Binder variants against an Hcy-binding domain-containing protein

The target is an Hcy-binding domain-containing protein from Eumetazoa.

Target sequence: RTVFVNLPSCFLQGILERLDAGEIVIGDGGFVFALEKRGYVKAGPWTPEATVEHPEAVRQLHREFLRAGANVLQTFTFYASEDKLENRGNYVAEKISCHKVNEAACDIAREVANEGDALVAGGVSQTPSYLSCKDKTEVKAAFRKQLEVFMKKNVDFLIAEYFEHVEEAVWAVEVLKESGKPVAATMCIGPEGDMHGVSPGQCAVQLVKAGKNLFYWAL

Starting binder sequence: GLSYEIVMRFDDDDSDEDIERKARILEDKVDEFGEEQGRWIKRLAEETGEDEEELRHRHRMRLVVQF

The two are predicted to dock like this:
């Protein structure tokens, strides 16, 4: 019986290669809700500081999703932008930097992903800066601070996760595509589109063009 | 409740025409599922007394775009 003891880079295929091969890629749903049911976080304000305060709970939940068949483990970085952590007045955010929260989230997700056959996705989410002042430069700077950590930790791909406004999602995609890593964008939409009434089709068009245009201009 | 996740992959070599075609397919699917979900949400609001707009927001669709 021959066992392959060498794992070439193609054995650890990225998200695009897996999808092209017809693999089913299963995400890790319900993460914040599961932590809330176990008493580690409270509903309402999503609290990524649980990665620092309760790392074993986050690690165990990643393992549970991995055992359930998840092929992607998202870093627990929803609402972990610097401005979100500062605005919420969380004790951890005042004592532990945005860099450290995002770093811990990447480390735990990677640790668990290495126990199985899962990719790690670095995620960003909507920001208070967009809602309060819509300053493109300030909002993109918040995404860049998280991206720096994801690049240092070499996540497998990036997600702009569950945006309510396509304008902000486009700004996130523009930043994430600077990395050269694969990017996915997800939005919370209805038949009327995003929260500004941009239709679902136009949301997709804007996101696609942001990804293609940024790559084109960077060359 | 009834929830939808709509996934659409866009390729690097998609032309502008391909992108608009895929966007139209997306719109049609969202409209189709939105009508079904809307009926379900109305029934749920009547049965529970909850605000219909709040239920609609809670059960919004997740659009996934891959590059």
């Amino acid at each position: 019986r021959t066992v392959f003891v060498n794992l070439p880079s193609c054995f650890l295929q990225g998200i695009l290669e897996r999808l092209d091969a017809g693999e089913i890629v299963i995400g890790d749903g319900g993460f914040v809700f599961a932590l809330e049911k176990r008493g580690y976080v409270k509903a309402g304000p999503w609290t990524p500081e649980a990665t620092v305060e309760h790392p074993e709970a986050v690690r165990q939940l990643h393992r549970e999703f991995l055992r359930a068949g998840a092929n992607v483990l998202q870093t627990f970085t929803f609402y972990a932008s610097e401005d979100k952590l500062e605005n919420r007045g969380n004790y951890v955010a005042e004592k532990i930097s945005c860099h450290k929260v995002n770093e811990a989230a990447c480390d735990i997700a990677r640790e668990v992903a290495n126990e199985g056959d899962a990719l790690v996705a670095g995620g960003v989410s909507q920001t208070p800066s967009y809602l309060s002042c819509k300053d493109k430069t300030e909002v993109k700077a918040a995404f860049r601070k998280q991206l720096e950590v994801f690049m240092k930790k070499n996540v497998d791909f990036l997600i702009a996760e569950y945006f309510e406004h396509v304008e902000e999602a486009v700004w996130a995609v523009e930043v994430l595509k600077e990395s050269g890593k694969p990017v996915a964008a997800t939005m919370c939409i209805g038949p009327e589109g995003d929260m500004h009434g941009v239709s679902p089709g136009q949301c997709a068009v804007q996101l696609v063009k942001a990804g293609k245009n940024l790559f084109y201009w960077a060359l | 409740g009834l929830s939808y996740e709509i996934v659409m992959r866009f390729d690097d070599d998609d032309s502008d025409e391909d992108i608009e075609r895929k966007a139209r397919i997306l719109e049609d699917k969202v409209d189709e599922f939105g009508e079904e979900q809307g009926r379900w949400i109305k029934r749920l609001a009547e049965e529970t007394g909850e605000d219909e707009e709040e239920l609609r927001h809670r059960h919004r669709m997740r659009l996934v775009v891959q590059f």

All structures and outcomes described here are computed predictions, not measurements.

1. The first candidate mutates the binder from L to I at position 26, Q to Y at position 66 and F to L at position 67. It scores far above the starting design and becomes the parent. The pose shifts, and I26, in the first helix, meets target P200. On the second strand, Q66 only grazes target L19, whereas Y66 lies against I15, L19 and A184. L67 keeps the hydrophobic contacts of F67 and adds backbone hydrogen bonds to target K177 and V183. Binder R60 also gains a salt bridge to target E164. Better nonpolar burial and strand pairing may both contribute.

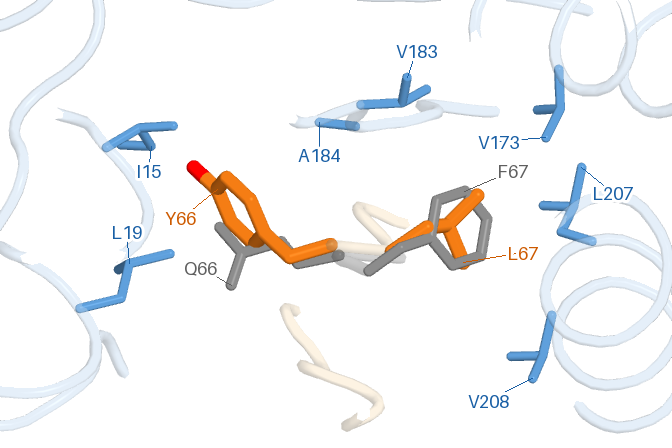
Positions 67 (F to L) and 66 (Q to Y), old side chains gray and new orange, with target I15, L19, V183 and L207 in blue. Throughout, dashed lines are the polar contacts of just the one model drawn; the text counts only contacts that most of the models share.

2. Mutating D to E at position 11, D to W at position 12 and R to L at position 60, all in loops, scores below the parent. L60 still touches target C188 and I189 but cannot pair with E164, while binder E11 brings a like charge near target D20. Either electrostatic change could be responsible.

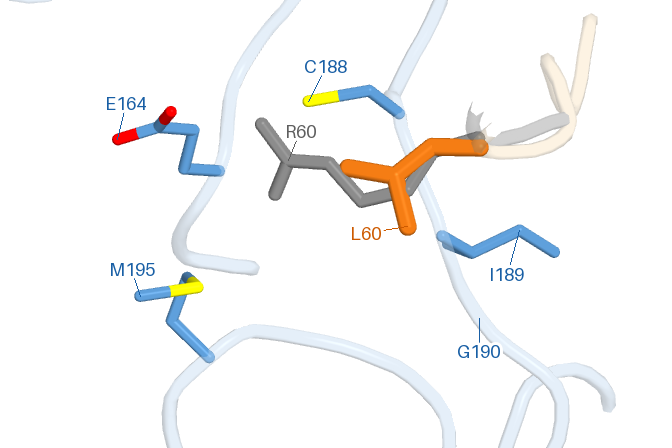
R to L at position 60, with target E164, C188 and I189.

3. With D to P at position 11 and Y to F at position 66, the candidate scores above the parent and replaces it. F66 keeps the tyrosine's contacts and adds target L16, suggesting that this nonpolar patch prefers a ring without a hydroxyl. P11 only brushes target K212, but the backbone of neighboring D12 now hydrogen-bonds to that lysine. Binder L67 loses its bond to target K177.

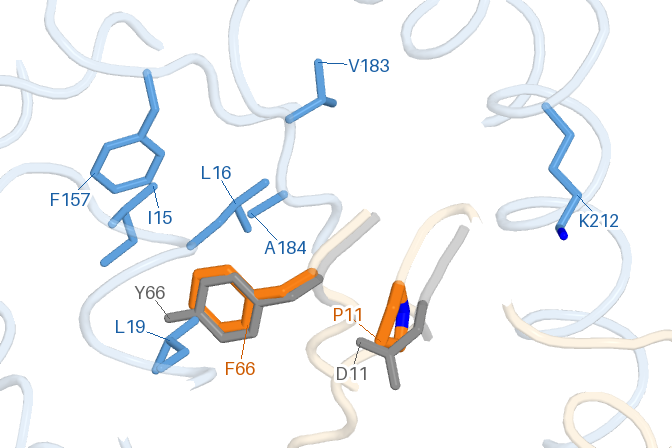
Y to F at position 66 and D to P at position 11, with target I15, L16, L19 and K212.

4. A to L at position 23 and L to K at position 63 together score far below the parent. No reliable pose emerges. In the parent, helical A23 sits against target G201, and strand residue L63 contacts target I189 and A204. Leucine may crowd the first site, and lysine may bury a charge in the second.

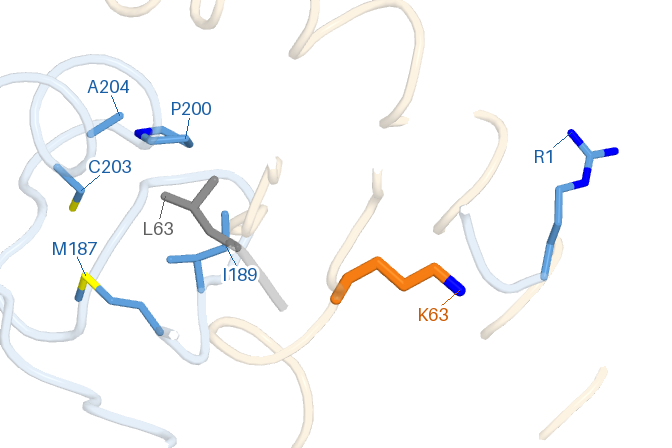
L to K at position 63, overlaid on the parent's pose, with target M187, I189 and A204.

5. This candidate carries E to Q at position 36 and L to M at position 67, and scores far below the parent. Q36, in the first helix, gives up a salt bridge to target R1, a plausible cost. M67 retains the leucine's contacts and adds target A184, so the contacts reveal no penalty there.

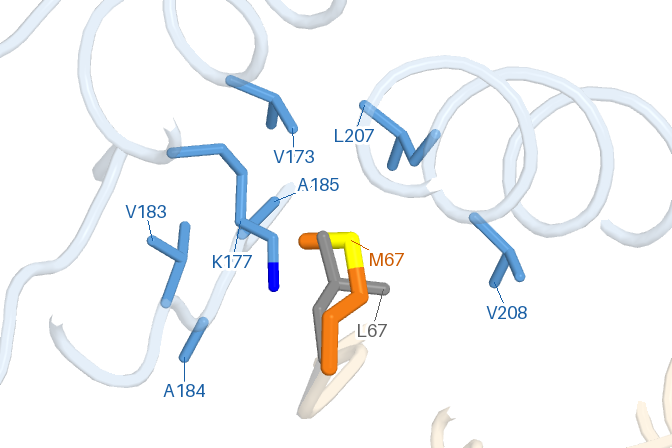
L to M at position 67, with target V173, V183, A184 and L207.

6. Combining S to H at position 3, R to I at position 9 and L to R at position 67 scores far below the parent. The pose shifts. H3 loses a backbone bond to target R1, and I9, on the first strand, loses both the salt bridge to target D20 and contact with L16. Of the hydrophobic target residues surrounding L67, R67 keeps only V208, probably because a charge suits that pocket poorly.

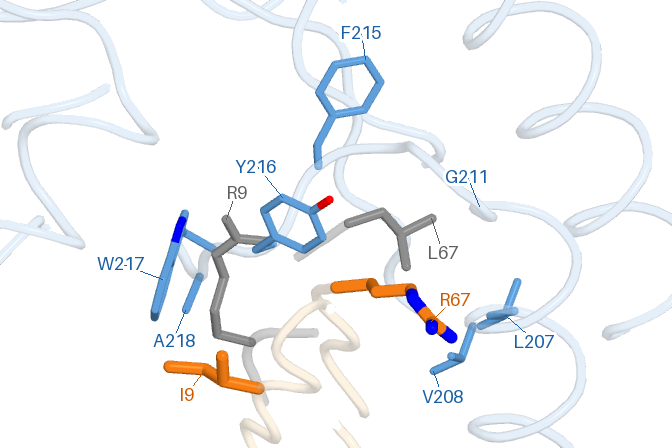
L to R at position 67 and R to I at position 9, with target L207, V208 and Y216.

7. V to R at position 65 with F to I at position 66 scores far below the parent. The binder docks differently: R65 pairs with target E161, replacing the valine's backbone bond to A185, and I66 meets target W217 instead of the patch around L19. The new contacts apparently cannot compensate for the disrupted strand pairing.

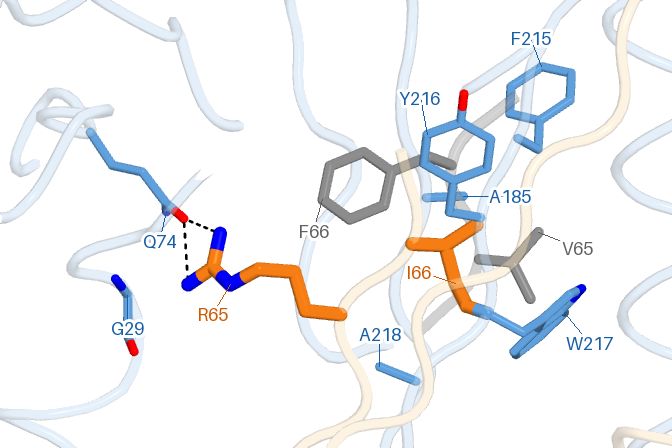
V to R at position 65 and F to I at position 66, with the parent overlaid on the candidate's pose, near target A185 and W217.

8. The candidate with S to Q at position 3, Y to Q at position 4 and F to M at position 10 scores far below the parent. In a shifted pose, both glutamines lack the earlier contacts with target R1. On the first strand, F10 spans target A204 and V208, while M10 reaches only V208; a flexible chain may cover this helix less well than a ring.

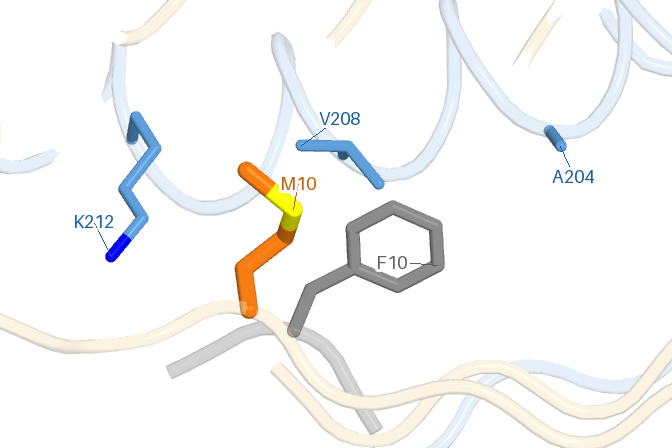
F to M at position 10, with target A204, V208 and K212.

9. Changing E to K at position 27 and R to M at position 62 scores far below the parent. Helical E27 hydrogen-bonds to target S199 and the G201 backbone at the start of a helix, where negative charge is generally favorable; K27 merely skims target P200. Strand residue M62 adds contacts with target Y162 and M187 but forfeits the salt bridge to E161. Both polar losses may matter.

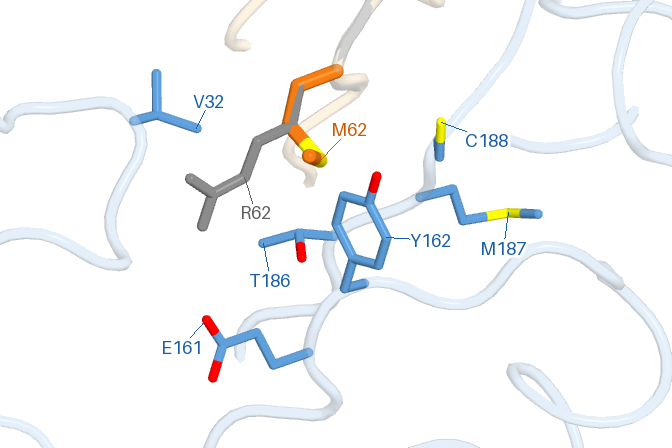
R to M at position 62, with target E161, Y162 and T186.

10. R to P at position 62 plus F to L at position 66 scores far below the parent. P62 loses target E161 and T186, and proline, lacking an amide hydrogen, may distort the strand. L66 retains target A184 but no longer reaches I15, L16 or L19. The salt bridge from binder R60 to target E164 also disappears.

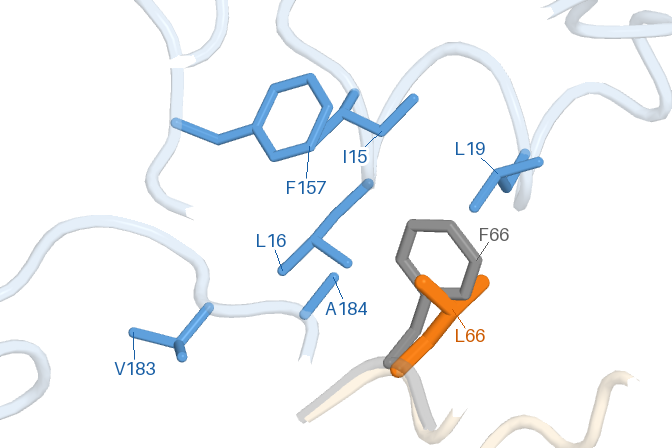
F to L at position 66, with target I15, L16, L19 and A184.

11. With L to Q at position 2 and E to Y at position 27, the candidate scores far below the parent. Its placement on the target is uncertain. Since L2 makes no stable contact in the parent, the likelier cause is a bulky ring displacing the glutamate's hydrogen bonds to target S199 and G201.

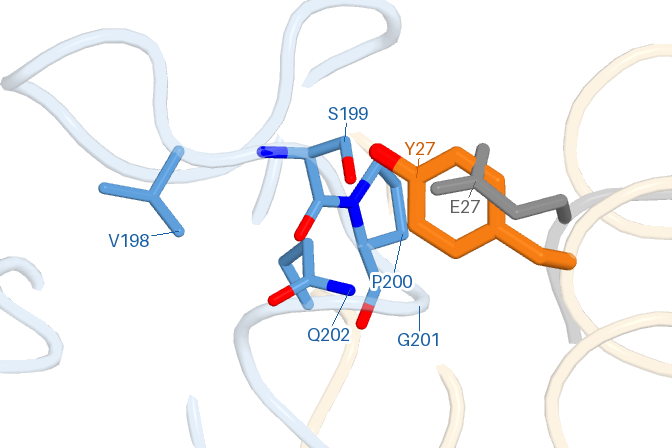
E to Y at position 27, overlaid on the parent's pose, with target S199, P200 and G201.

12. Pairing A to S at position 23 with E to Q at position 36 scores below the parent. S23 stays against target G201 and adds a hydrogen bond to its backbone. However, Q36 again loses the salt bridge to target R1, and binder D12 releases target K212. These losses may outweigh the new bond.

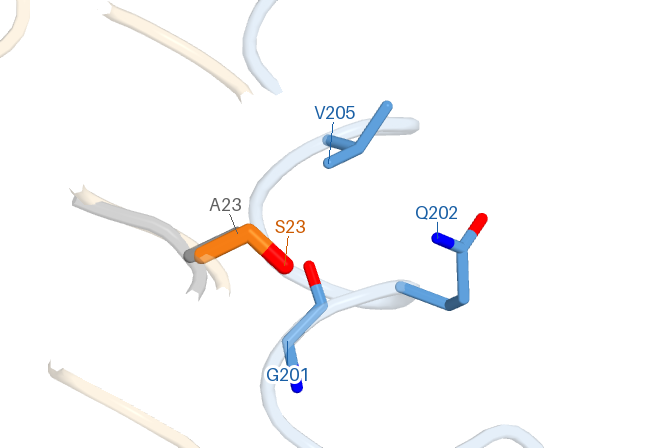
A to S at position 23, with target G201, Q202 and V205.

13. Y to D at position 4 and V to I at position 7 score above the parent, and both mutations are carried forward. Loop residue Y4 rests on target R1 and strand residue V7 grazes target V3 and V5, whereas neither replacement makes a lasting contact. Binder V65 also loses target A204. The contacts do not explain the gain.

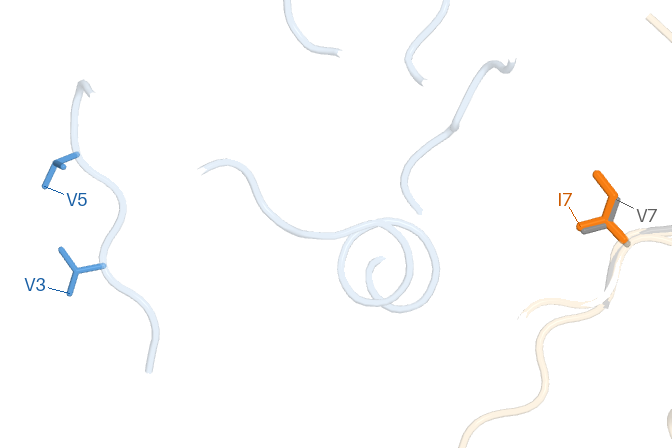
V to I at position 7, with target V3 and V5.

14. A candidate bearing P to E at position 11, H to R at position 57 and F to L at position 66 scores far below the parent. Position 11 stays peripheral, while R57, in the second helix, loses target M195. L66 again keeps only target A184, and binder R60 again parts from target E164. The repeated pattern suggests that leucine cannot replace the ring, although it is never tested alone.

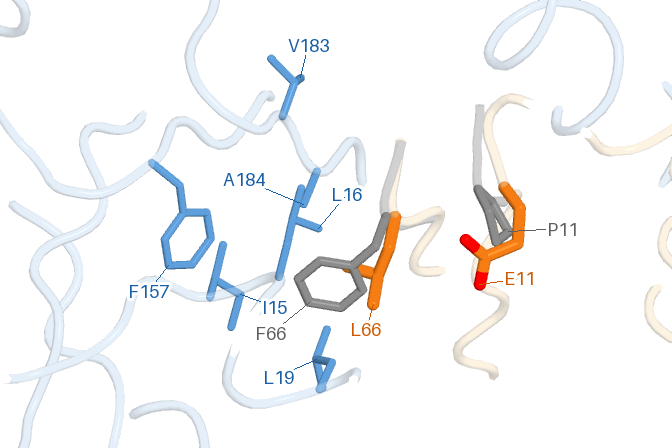
F to L at position 66 and P to E at position 11, with target I15, L16, L19 and A184.

15. Mutating I to L at position 19 and R to V at position 60 scores far below the parent. Binder L19, in the first helix, keeps target V208 and adds V205. V60 touches target C188 and G190 but loses I189 and the E164 salt bridge, and binder H57 leaves target M195. As in candidate 2, removing the arginine's charge is a plausible cause.

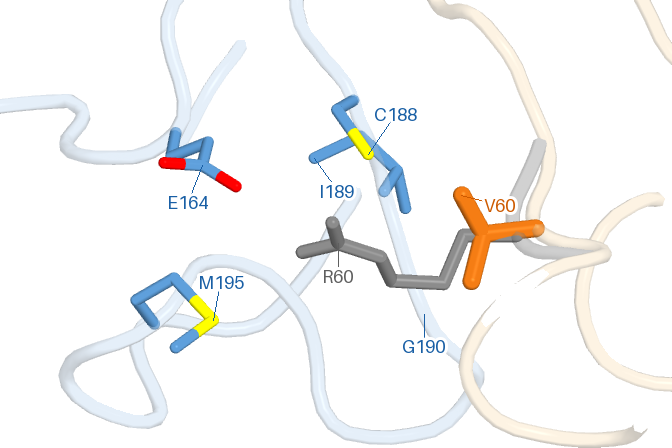
R to V at position 60, with target E164, C188, I189 and G190.

The best design overall is candidate 13, which also carries the mutations of candidates 1 and 3 and scores far above the start, with a confidently predicted interface.

Final binder sequence: GLSDEIIMRFPDDDSDEDIERKARIIEDKVDEFGEEQGRWIKRLAEETGEDEEELRHRHRMRLVVFL

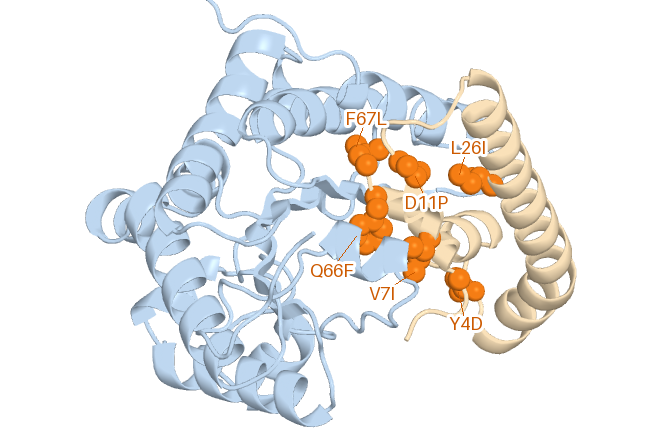
The final complex, target pale blue and binder pale orange, with side chains that differ from the start as orange spheres.

The predictions favor a binder whose residues 61, 63, 65 and 67 pair through the backbone with target I189, M187, A185 and V183. Along this segment they favor leucine at 63 and 67 and an aromatic ring, preferably phenylalanine, at 66 against target I15, L16, L19 and A184. Arginines at binder positions 9, 60 and 62 complement target D20, E164 and E161, respectively. Against the target helix beginning at P200, the preferred binder residues are a small A23, an acidic E27 and an aromatic F10.

The predictions disfavor positive charge at 63, 65 or 67, aliphatic side chains at 66, bulk at 23, and loss of the three arginines or the glutamates at 27 and 36. Because every candidate combines mutations, each single-position preference remains an inference.